# Mutating a nanobody against a predicted proline hydroxylase from Neisseria

The starting design is a 122-residue nanobody (VHH) that sits across several strands and loops of its target, a predicted proline hydroxylase from Neisseria. Every structure described here, and every gain, loss or lack of change in binding, is computed rather than measured.

The target, possibly one domain of the protein: MKINTNNIQCNKIPFPHAFSKNFLDGQQAKDILEWLEIAPWHLTVTDFYSQYEFLLDIQNVPKNLQFLISDETKQRLKNLMENLFSCRLKDTVEIVAHRLLDNQIIKIHNDYIEEADFEAESHRLLIQLNHGWSADNGGYLMIFNSKNPQDIANIILPEHRSMFAFEISKESHHAVSKIYSGCRYTLIFNFYRII

The starting binder: EVQLVESGGGLVQPGGSLTLSCAASGSGNRFRIMAWYRQAPGKKRELVAGIRASGLTKYMDSVKGRFTISRDNAKNSVYLQMNSLRAEDTAVYYCAARSLSTYKLSEENFYWGQGTLVTVSS

Folding the sequences together gives this model.
Amino acid sequence: MKINTNNIQCNKIPFPHAFSKNFLDGQQAKDILEWLEIAPWHLTVTDFYSQYEFLLDIQNVPKNLQFLISDETKQRLKNLMENLFSCRLKDTVEIVAHRLLDNQIIKIHNDYIEEADFEAESHRLLIQLNHGWSADNGGYLMIFNSKNPQDIANIILPEHRSMFAFEISKESHHAVSKIYSGCRYTLIFNFYRII
Amino acid sequence: EVQLVESGGGLVQPGGSLTLSCAASGSGNRFRIMAWYRQAPGKKRELVAGIRASGLTKYMDSVKGRFTISRDNAKNSVYLQMNSLRAEDTAVYYCAARSLSTYKLSEENFYWGQGTLVTVSS
Repeated sequence: MKINTNNIQCNKIPFPHAFSKNFLDGQQAKDILEWLEIAPWHLTVTDFYSQYEFLLDIQNVPKNLQFLISDETKQRLKNLMENLFSCRLKDTVEIVAHRLLDNQIIKIHNDYIEEADFEAESHRLLIQLNHGWSADNGGYLMIFNSKNPQDIANIILPEHRSMFAFEISKESHHAVSKIYSGCRYTLIFNFYRII
Repeated sequence: EVQLVESGGGLVQPGGSLTLSCAASGSGNRFRIMAWYRQAPGKKRELVAGIRASGLTKYMDSVKGRFTISRDNAKNSVYLQMNSLRAEDTAVYYCAARSLSTYKLSEENFYWGQGTLVTVSS
């Protein structure tokens, strides 16, 4: 994976997160987006959101894009996340694709799991694949100071090739605003803290 | 539409072995987590072992070193190899699968099999 790490903006408030424009290589982003437009999407509906998603694996990723699930890519992104958040992460990386369509939203949540039978994800890195996305499309990543959806800390346009990464905690309140037009695609890399 | 079907349960002597299998049907999508739970008479259902699509595993303490969970992502199937079985392993074993939702676990995002009985007795 070809990435640019020179212009990553890091913040600790309201929770640890990082943002970068032009993070993913332009040609790789183009190739990934072309695949996502024909990918095997599955609709998931819950009380909090409705979106299309699938897990990336060797069976569903085209041969020319299998660098996405390679150990080299996973290790490189793990090392980046360890540096951004001053933490130690397991080698395990799980990769999910998301698609949001017109009128879909993701309500405010924090992704934090207090009582689970399984180890919870501790960190996420998101790559946006939204060629030509503008303010008129909606679908902003919204960051909140609290669980109150009126307590907005920041609003981030899901620009093509951009990256957003964060530490999952009780304070990591975020949402995706309503989509007014277009298909909003995101690749999500999930990481696990070493305790 | 999604159905989980367990097989491989039965009667076995202490120290014996069984392999449980669970196949998912009705979905082309991968499950984020596949797991085995068990429930003995009069007890709460408890996690025995779980495995993520990545291969990351978890075991309850009393089965570590005796049980091995594995999955075949292409078949949406999960297996539990149970060795050195003990009387306290007697229970109905349930296959479970969590959807791709990353928000939190809920009954809407979690599928259950009907269960398979394992009896460890001489």

Residues are numbered sequentially along each chain, not by an antibody convention. The binder's Ile33, Ala35, Leu47 and Lys58 gather around target Phe118, while framework Tyr37 hydrogen-bonds to target Asp117. In CDR1, Arg30 and Arg32 form salt bridges with target Asp57 and Glu121, respectively. In CDR2, Arg52 and Ser54 engage target Glu94. From CDR3, Leu100 lies against the target strand bearing Glu53, Phe54 and Leu55. Each mutant is made from the best design so far, called the parent sequence, and is compared with it.

Mutant 1. Binding after G28D/S54P is predicted to be weaker. In CDR1, Asp28 gains a backbone hydrogen bond with target His42. In CDR2, proline removes the serine hydroxyl that bonds to target Glu94, and the backbone bonds to target Thr92 instead. Binder Arg52 also loses its hydrogen bond to target Tyr192. Proline may distort CDR2, but the two mutations cannot be judged separately.

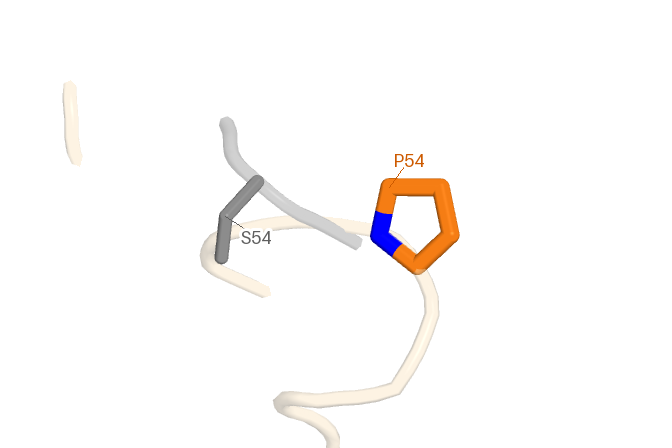
S54P, with the old binder laid onto the new pose, shows the old side chain in gray and the new in orange, while target residues, blue in close-ups, are too distant to be drawn. Only one of the repeated predictions is pictured each time, with dashes for its possible hydrogen bonds; the text counts only contacts that most of the models share.

Mutant 2. The modelled affinity of G50I, set against the parent sequence, comes out far behind. Gly50 of CDR2 only grazes target Phe118, and the mutant cannot be placed reliably on the target. A plausible inference is that a branched side chain takes up room the phenyl ring needs.

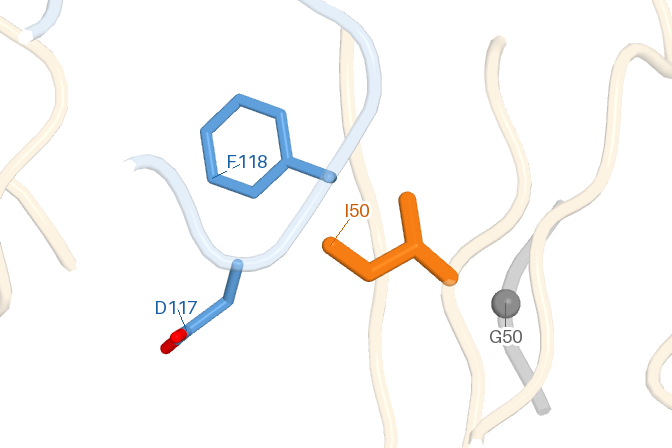
G50I is shown with target Asp117 and Phe118.

Mutant 3. With R30K, the binder is expected to hold the target about as firmly, and the parent sequence is kept. Lysine preserves the CDR1 contact with target Leu55 but gives up the salt bridge to target Asp57. That bridge seems to add little, although a new hydrogen bond from binder Arg32 to target Tyr192 may compensate.

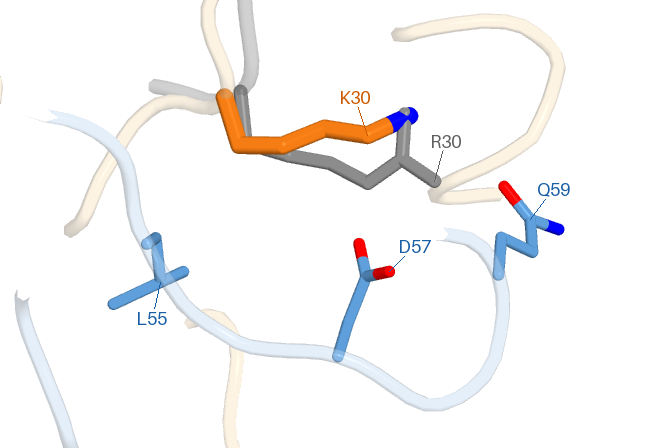
R30K is shown with target Leu55, Asp57 and Gln59.

Mutant 4. Where K58W/E108Y is made, predicted affinity falls steeply. In the parent sequence, Lys58 of CDR2 lies against target Asp117 and Phe118 and bonds to the backbone of the former, whereas Glu108 of CDR3 has no lasting contact. No dependable complex emerges for the mutant. Suspicion falls on the bulky indole beside this target loop, though neither mutation is tested alone.

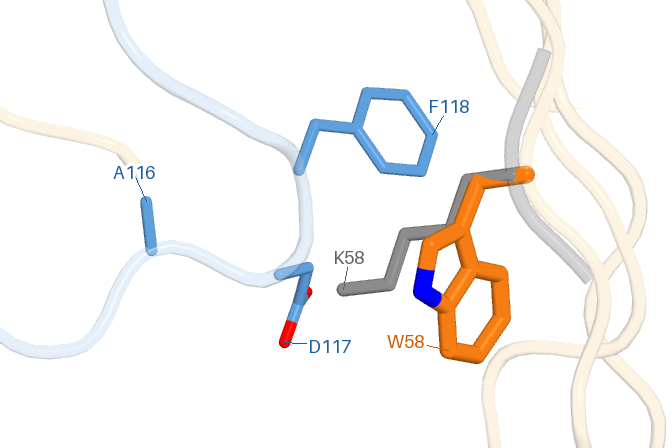
K58W is shown with target Ala116, Asp117 and Phe118.

Mutant 5. Binding after R52Y/S54A is computed to be stronger, and this mutant becomes the parent sequence. Like the arginine, Tyr52 in CDR2 contacts target Tyr192 and bonds to the backbone of target Glu119, but it also rests against target Phe118. Both mutated positions surrender their polar bonds to target Glu94, while binder Arg98 gains a salt bridge to target Glu115. Aromatic packing may outweigh polar bonds that must compete with water, but the credit belongs to the pair.

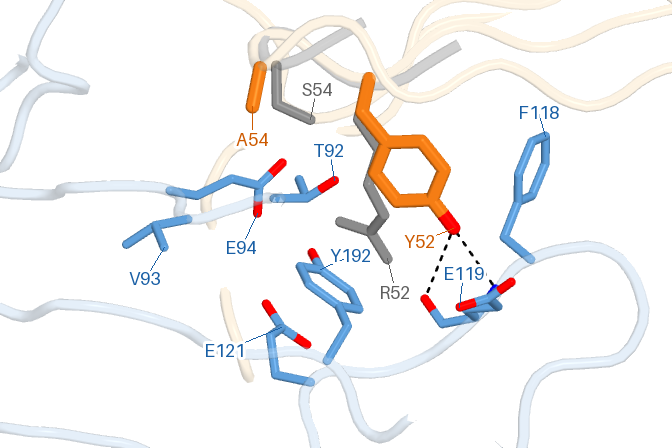
R52Y/S54A is shown with target Thr92, Val93, Glu94, Phe118, Glu119, Glu121 and Tyr192.

Mutant 6. The predicted affinity of N29L/R32D comes out far behind that of the parent sequence, and its placement is uncertain. Before mutation, Asn29 in CDR1 touches target His42 and bonds to the backbone of target Glu53, while binder Arg32 forms salt bridges with target Glu94 and Glu121. Leucine has no polar side chain, and aspartate would bring negative charge between those carboxylates. The charge reversal is the likelier cause, though both may contribute.

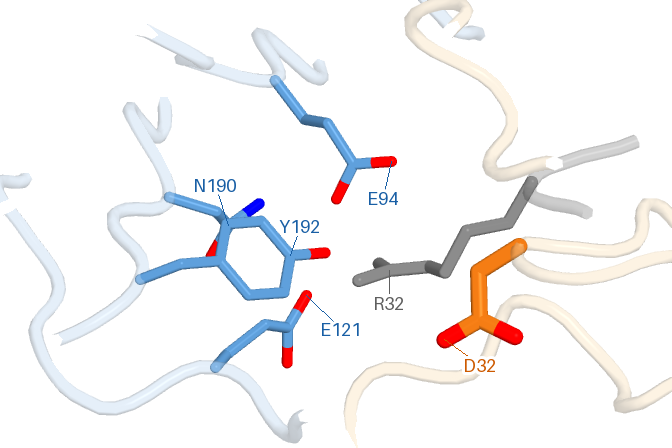
R32D is shown with target Glu94, Glu121, Asn190 and Tyr192.

Mutant 7. With G28N/Y52L, the binder is predicted to hold the target less firmly. Binder Leu52 still meets target Phe118 and Tyr192 but loses the hydrogen bond to the target backbone at Glu119. In CDR1, Asn28 lacks the backbone bond that glycine makes with target His42, and binder Arg98 and Phe110 also lose contacts. Hydrophobic bulk alone may not suffice at position 52, although the second mutation clouds that reading.

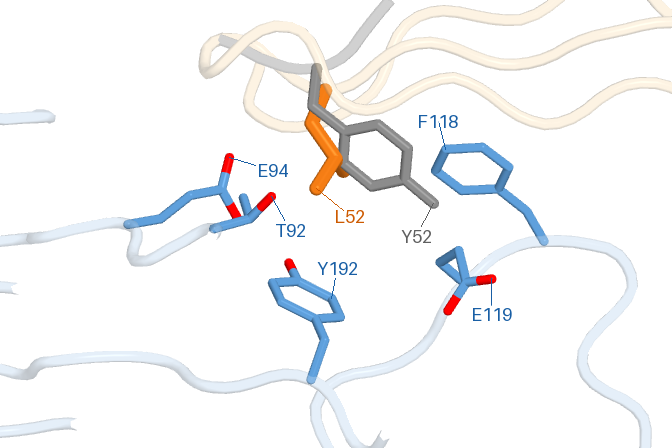
Y52L is shown with target Thr92, Glu94, Phe118, Glu119 and Tyr192.

Mutant 8. Where I33V is made, computed affinity drops. Both residues contact target Phe118 from CDR1, so the contacts do not explain the loss. Valine is one methylene smaller and perhaps fills the space beside the ring less completely.

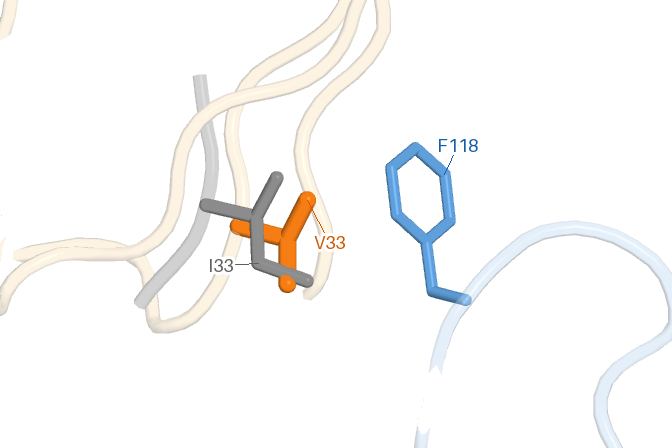
I33V is shown with target Phe118.

Mutant 9. Binding after Y52S/Y103R is modelled as weaker. Binder Ser52 hydrogen-bonds to target Glu94 but loses tyrosine's contacts with target Phe118, Glu119 and Tyr192. In CDR3, a tyrosine that merely brushes target Phe48 becomes an arginine that pairs with target Asp111 yet approaches the positive target Arg124. Either the lost packing or this repulsion could be responsible.

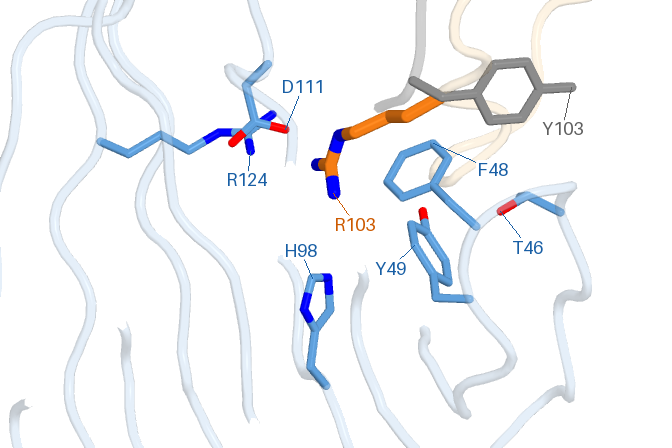
Y103R is shown with target Thr46, Phe48, Tyr49, His98, Asp111 and Arg124.

Mutant 10. The predicted affinity of R30I comes out far ahead, and the mutation joins the parent sequence. Ile30 forgoes the salt bridge and lies against target Leu55, Asp57 and Gln59. Nearby in CDR1, Asn29 now reaches target Phe54, and Arg32 adds packing with target Glu94 and a hydrogen bond to target Tyr192. Since lysine also loses the bridge, without benefit, the gain probably comes from a compact, branched hydrophobic side chain that seats the loop better.

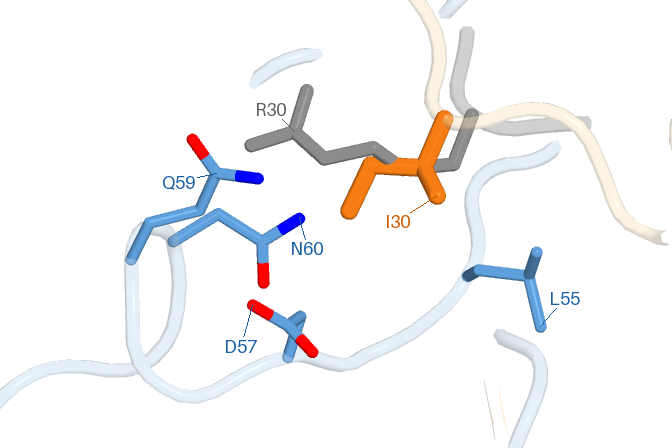
R30I is shown with target Leu55, Asp57, Gln59 and Asn60.

Mutant 11. With A35P, the binder is expected to hold the target less firmly. Proline keeps alanine's contact with target Phe118, but earlier in CDR1, Gly28 loses its bond to target His42 and Asn29 leaves target Phe54. Proline restricts the backbone and lacks an amide hydrogen, so it may unsettle the support for this loop.

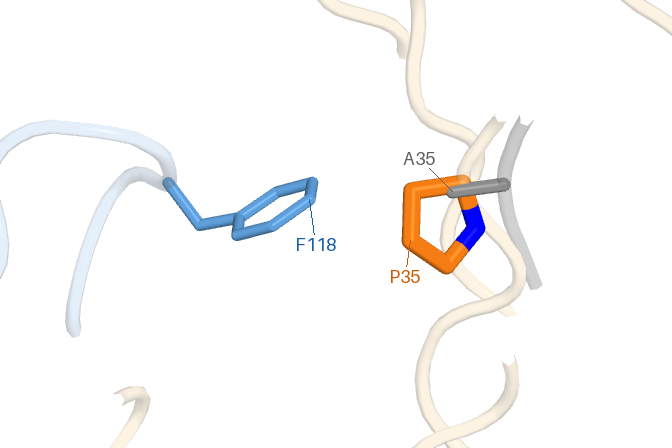
A35P is shown with target Phe118.

Mutant 12. Where N29D/Y52R is made, modelled affinity declines. Binder Asp29 retains the contacts with target His42 and Phe54. Binder Arg52 recovers its salt bridge to target Glu94 but does not cover target Phe118, and binder Arg32 loses its packing with target Glu94 and its bond to target Tyr192. The arginines may compete for the same patch, although a cost from the new aspartate cannot be excluded.

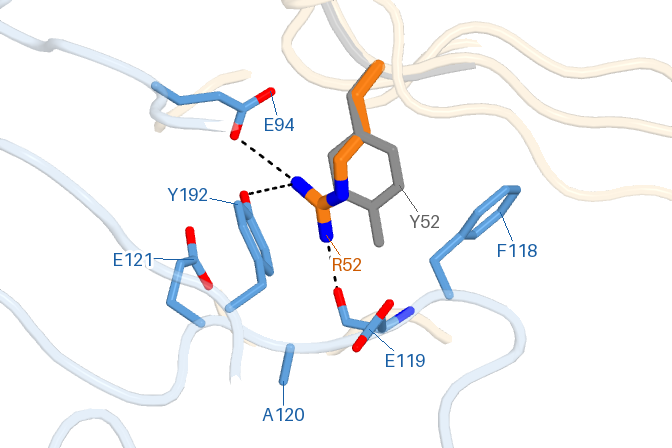
Y52R is shown with target Glu94, Phe118, Glu119, Ala120, Glu121 and Tyr192.

Mutant 13. Binding after G28T is predicted to be about the same, and the mutation is not kept. Thr28 loses glycine's backbone bond to target His42, while its CDR1 neighbor Asn29 gains a hydrogen bond to that histidine and leaves target Phe54. These exchanges appear to cancel.

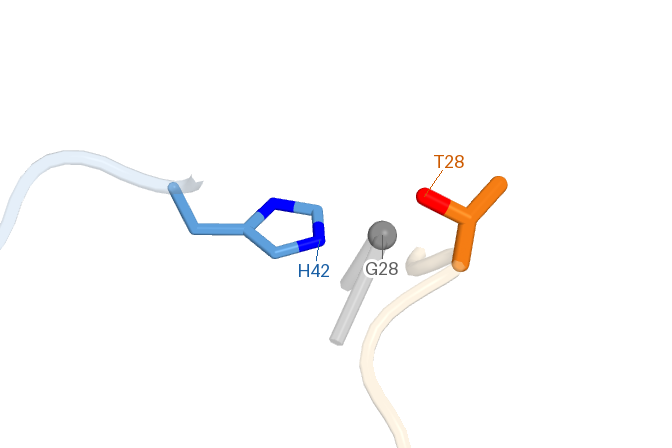
G28T is shown with target His42.

Mutant 14. The computed affinity of G28T/Y103R comes out roughly even with that of the parent sequence, which stays unchanged. Binder Thr28 again only skims target His42. Binder Arg103 keeps tyrosine's contact with target Phe48, adds target Tyr49 and pairs with target Asp111, gains perhaps offset by repulsion from target Arg124. As G28T alone is neutral, Y103R seems neutral too, which points to Y52S as the liability in mutant 9.

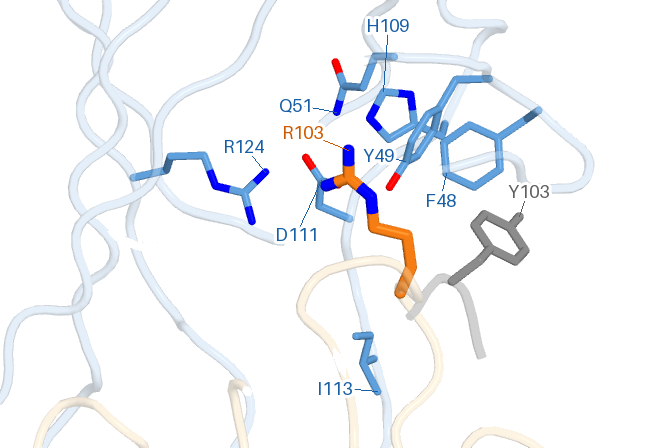
Y103R is shown with target Phe48, Tyr49, Gln51, His109, Asp111, Ile113 and Arg124.

Mutant 15. With L105Y, the binder is modelled as holding the target about as firmly, and leucine is retained. Leu105 in CDR3 rests on target Ile113, whereas tyrosine finds no consistent partner. The leucine contact therefore seems to contribute little.

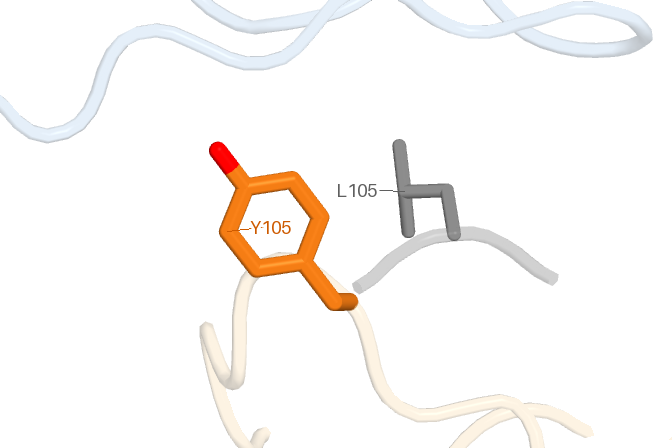
L105Y is shown with the old binder laid onto the new pose and no target residue near enough to draw.

Mutant 16. Where A35V is made, predicted affinity falls sharply. Valine still touches target Phe118 from the end of CDR1, and binder Leu105 now does so too, so the contacts offer no clear reason. With both proline and valine faring worse than alanine, the likely lesson is that this position has little room beyond a methyl group.

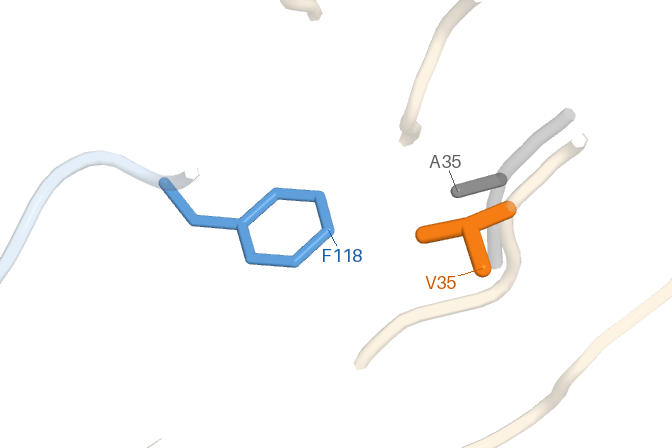
A35V is shown with target Phe118.

Mutant 17. Binding after R98L/Y103R is computed to be essentially unchanged, and neither mutation is carried forward. In CDR3, Leu98 loses the salt bridge to target Glu115 and makes no stable contact in its place, while Arg103 again meets target Phe48 and Asp111 near target Arg124. Given the apparent neutrality of Y103R, the lost bridge looks dispensable, though new contacts from binder Leu105 to target Phe118 and Ala120 may compensate.

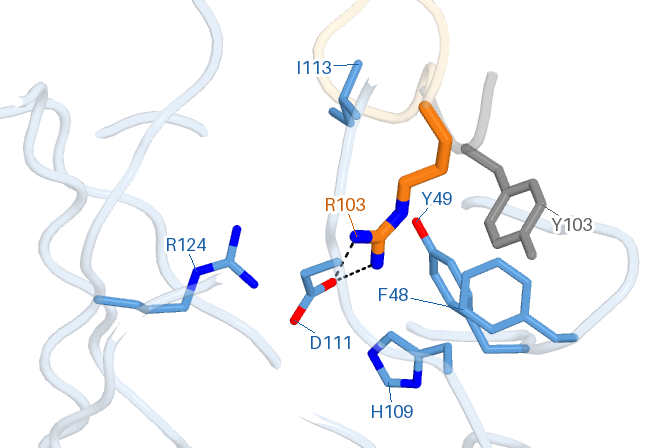
Y103R is shown with target Phe48, Tyr49, His109, Asp111, Ile113 and Arg124.

Mutant 18. The modelled affinity of L56Y, set against the parent sequence, comes out behind. Leu56 in CDR2 nestles against target Thr92, Glu119 and Tyr192, whereas tyrosine makes only glancing contact with target Lys90, Thr92 and Glu119. Binder Arg32 loses its bond to target Tyr192, and binder Ala54 leaves target Glu94. The rigid ring probably fits this patch poorly, and new polar contacts from CDR3 do not make up the difference.

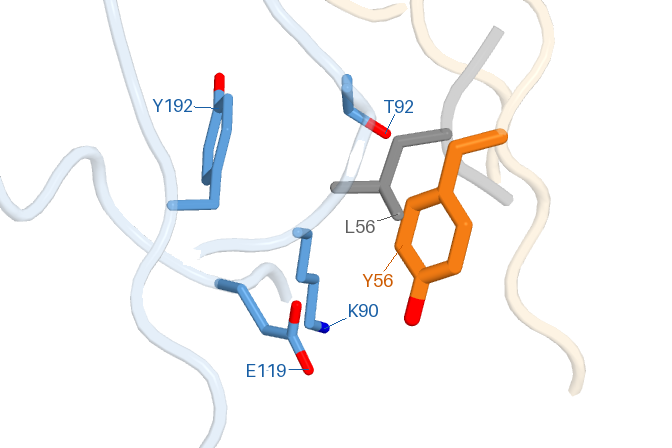
L56Y is shown with target Lys90, Thr92, Glu119 and Tyr192.

The best design overall is mutant 10, which carries R30I/R52Y/S54A relative to the start. It is predicted to bind far more strongly than the starting design, and its interface is modelled with confidence.

The final binder: EVQLVESGGGLVQPGGSLTLSCAASGSGNIFRIMAWYRQAPGKKRELVAGIYAAGLTKYMDSVKGRFTISRDNAKNSVYLQMNSLRAEDTAVYYCAARSLSTYKLSEENFYWGQGTLVTVSS

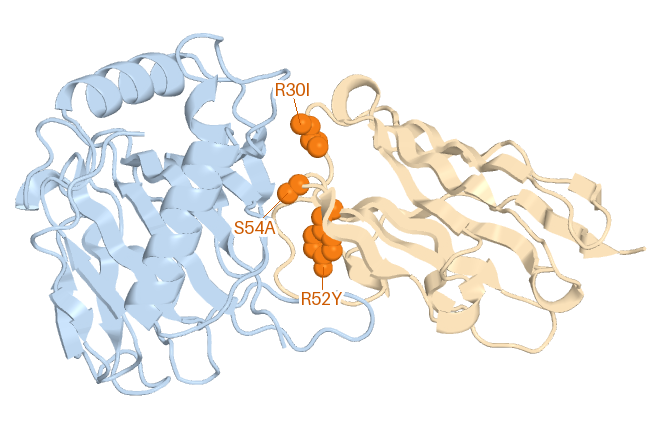
The whole final complex has the target in pale blue and the binder in pale orange, with the side chains of R30I/R52Y/S54A as orange spheres.

The predictions favor a binder that fits closely around target Phe118, using Ile33, Ala35, Leu47, Tyr52 and Phe110, with Tyr37 bonding to target Asp117 next door. Size appears critical here: isoleucine is preferred to valine at binder position 33, while positions 35 and 50 do best with alanine and glycine. At binder position 52, tyrosine combines aromatic packing with a bond to the target backbone. It is favored alongside Ala54, although every comparison at that position includes a second mutation.

Beyond this pocket, the predictions favor a branched hydrophobic residue at binder position 30 against target Leu55, and leucine at position 56 against target Tyr192. They probably also favor a positive charge at position 32, between target Glu94 and Glu121. Binder Leu100 covers the strand around target Phe54 but is untested, while binder positions 98, 103 and 105 tolerate the mutations tried. The changes to avoid are added bulk or proline at binder position 35, a branched residue at 50, tyrosine at 56 and, on the evidence of paired mutations, an acid at 32, proline at 54 or tryptophan at 58.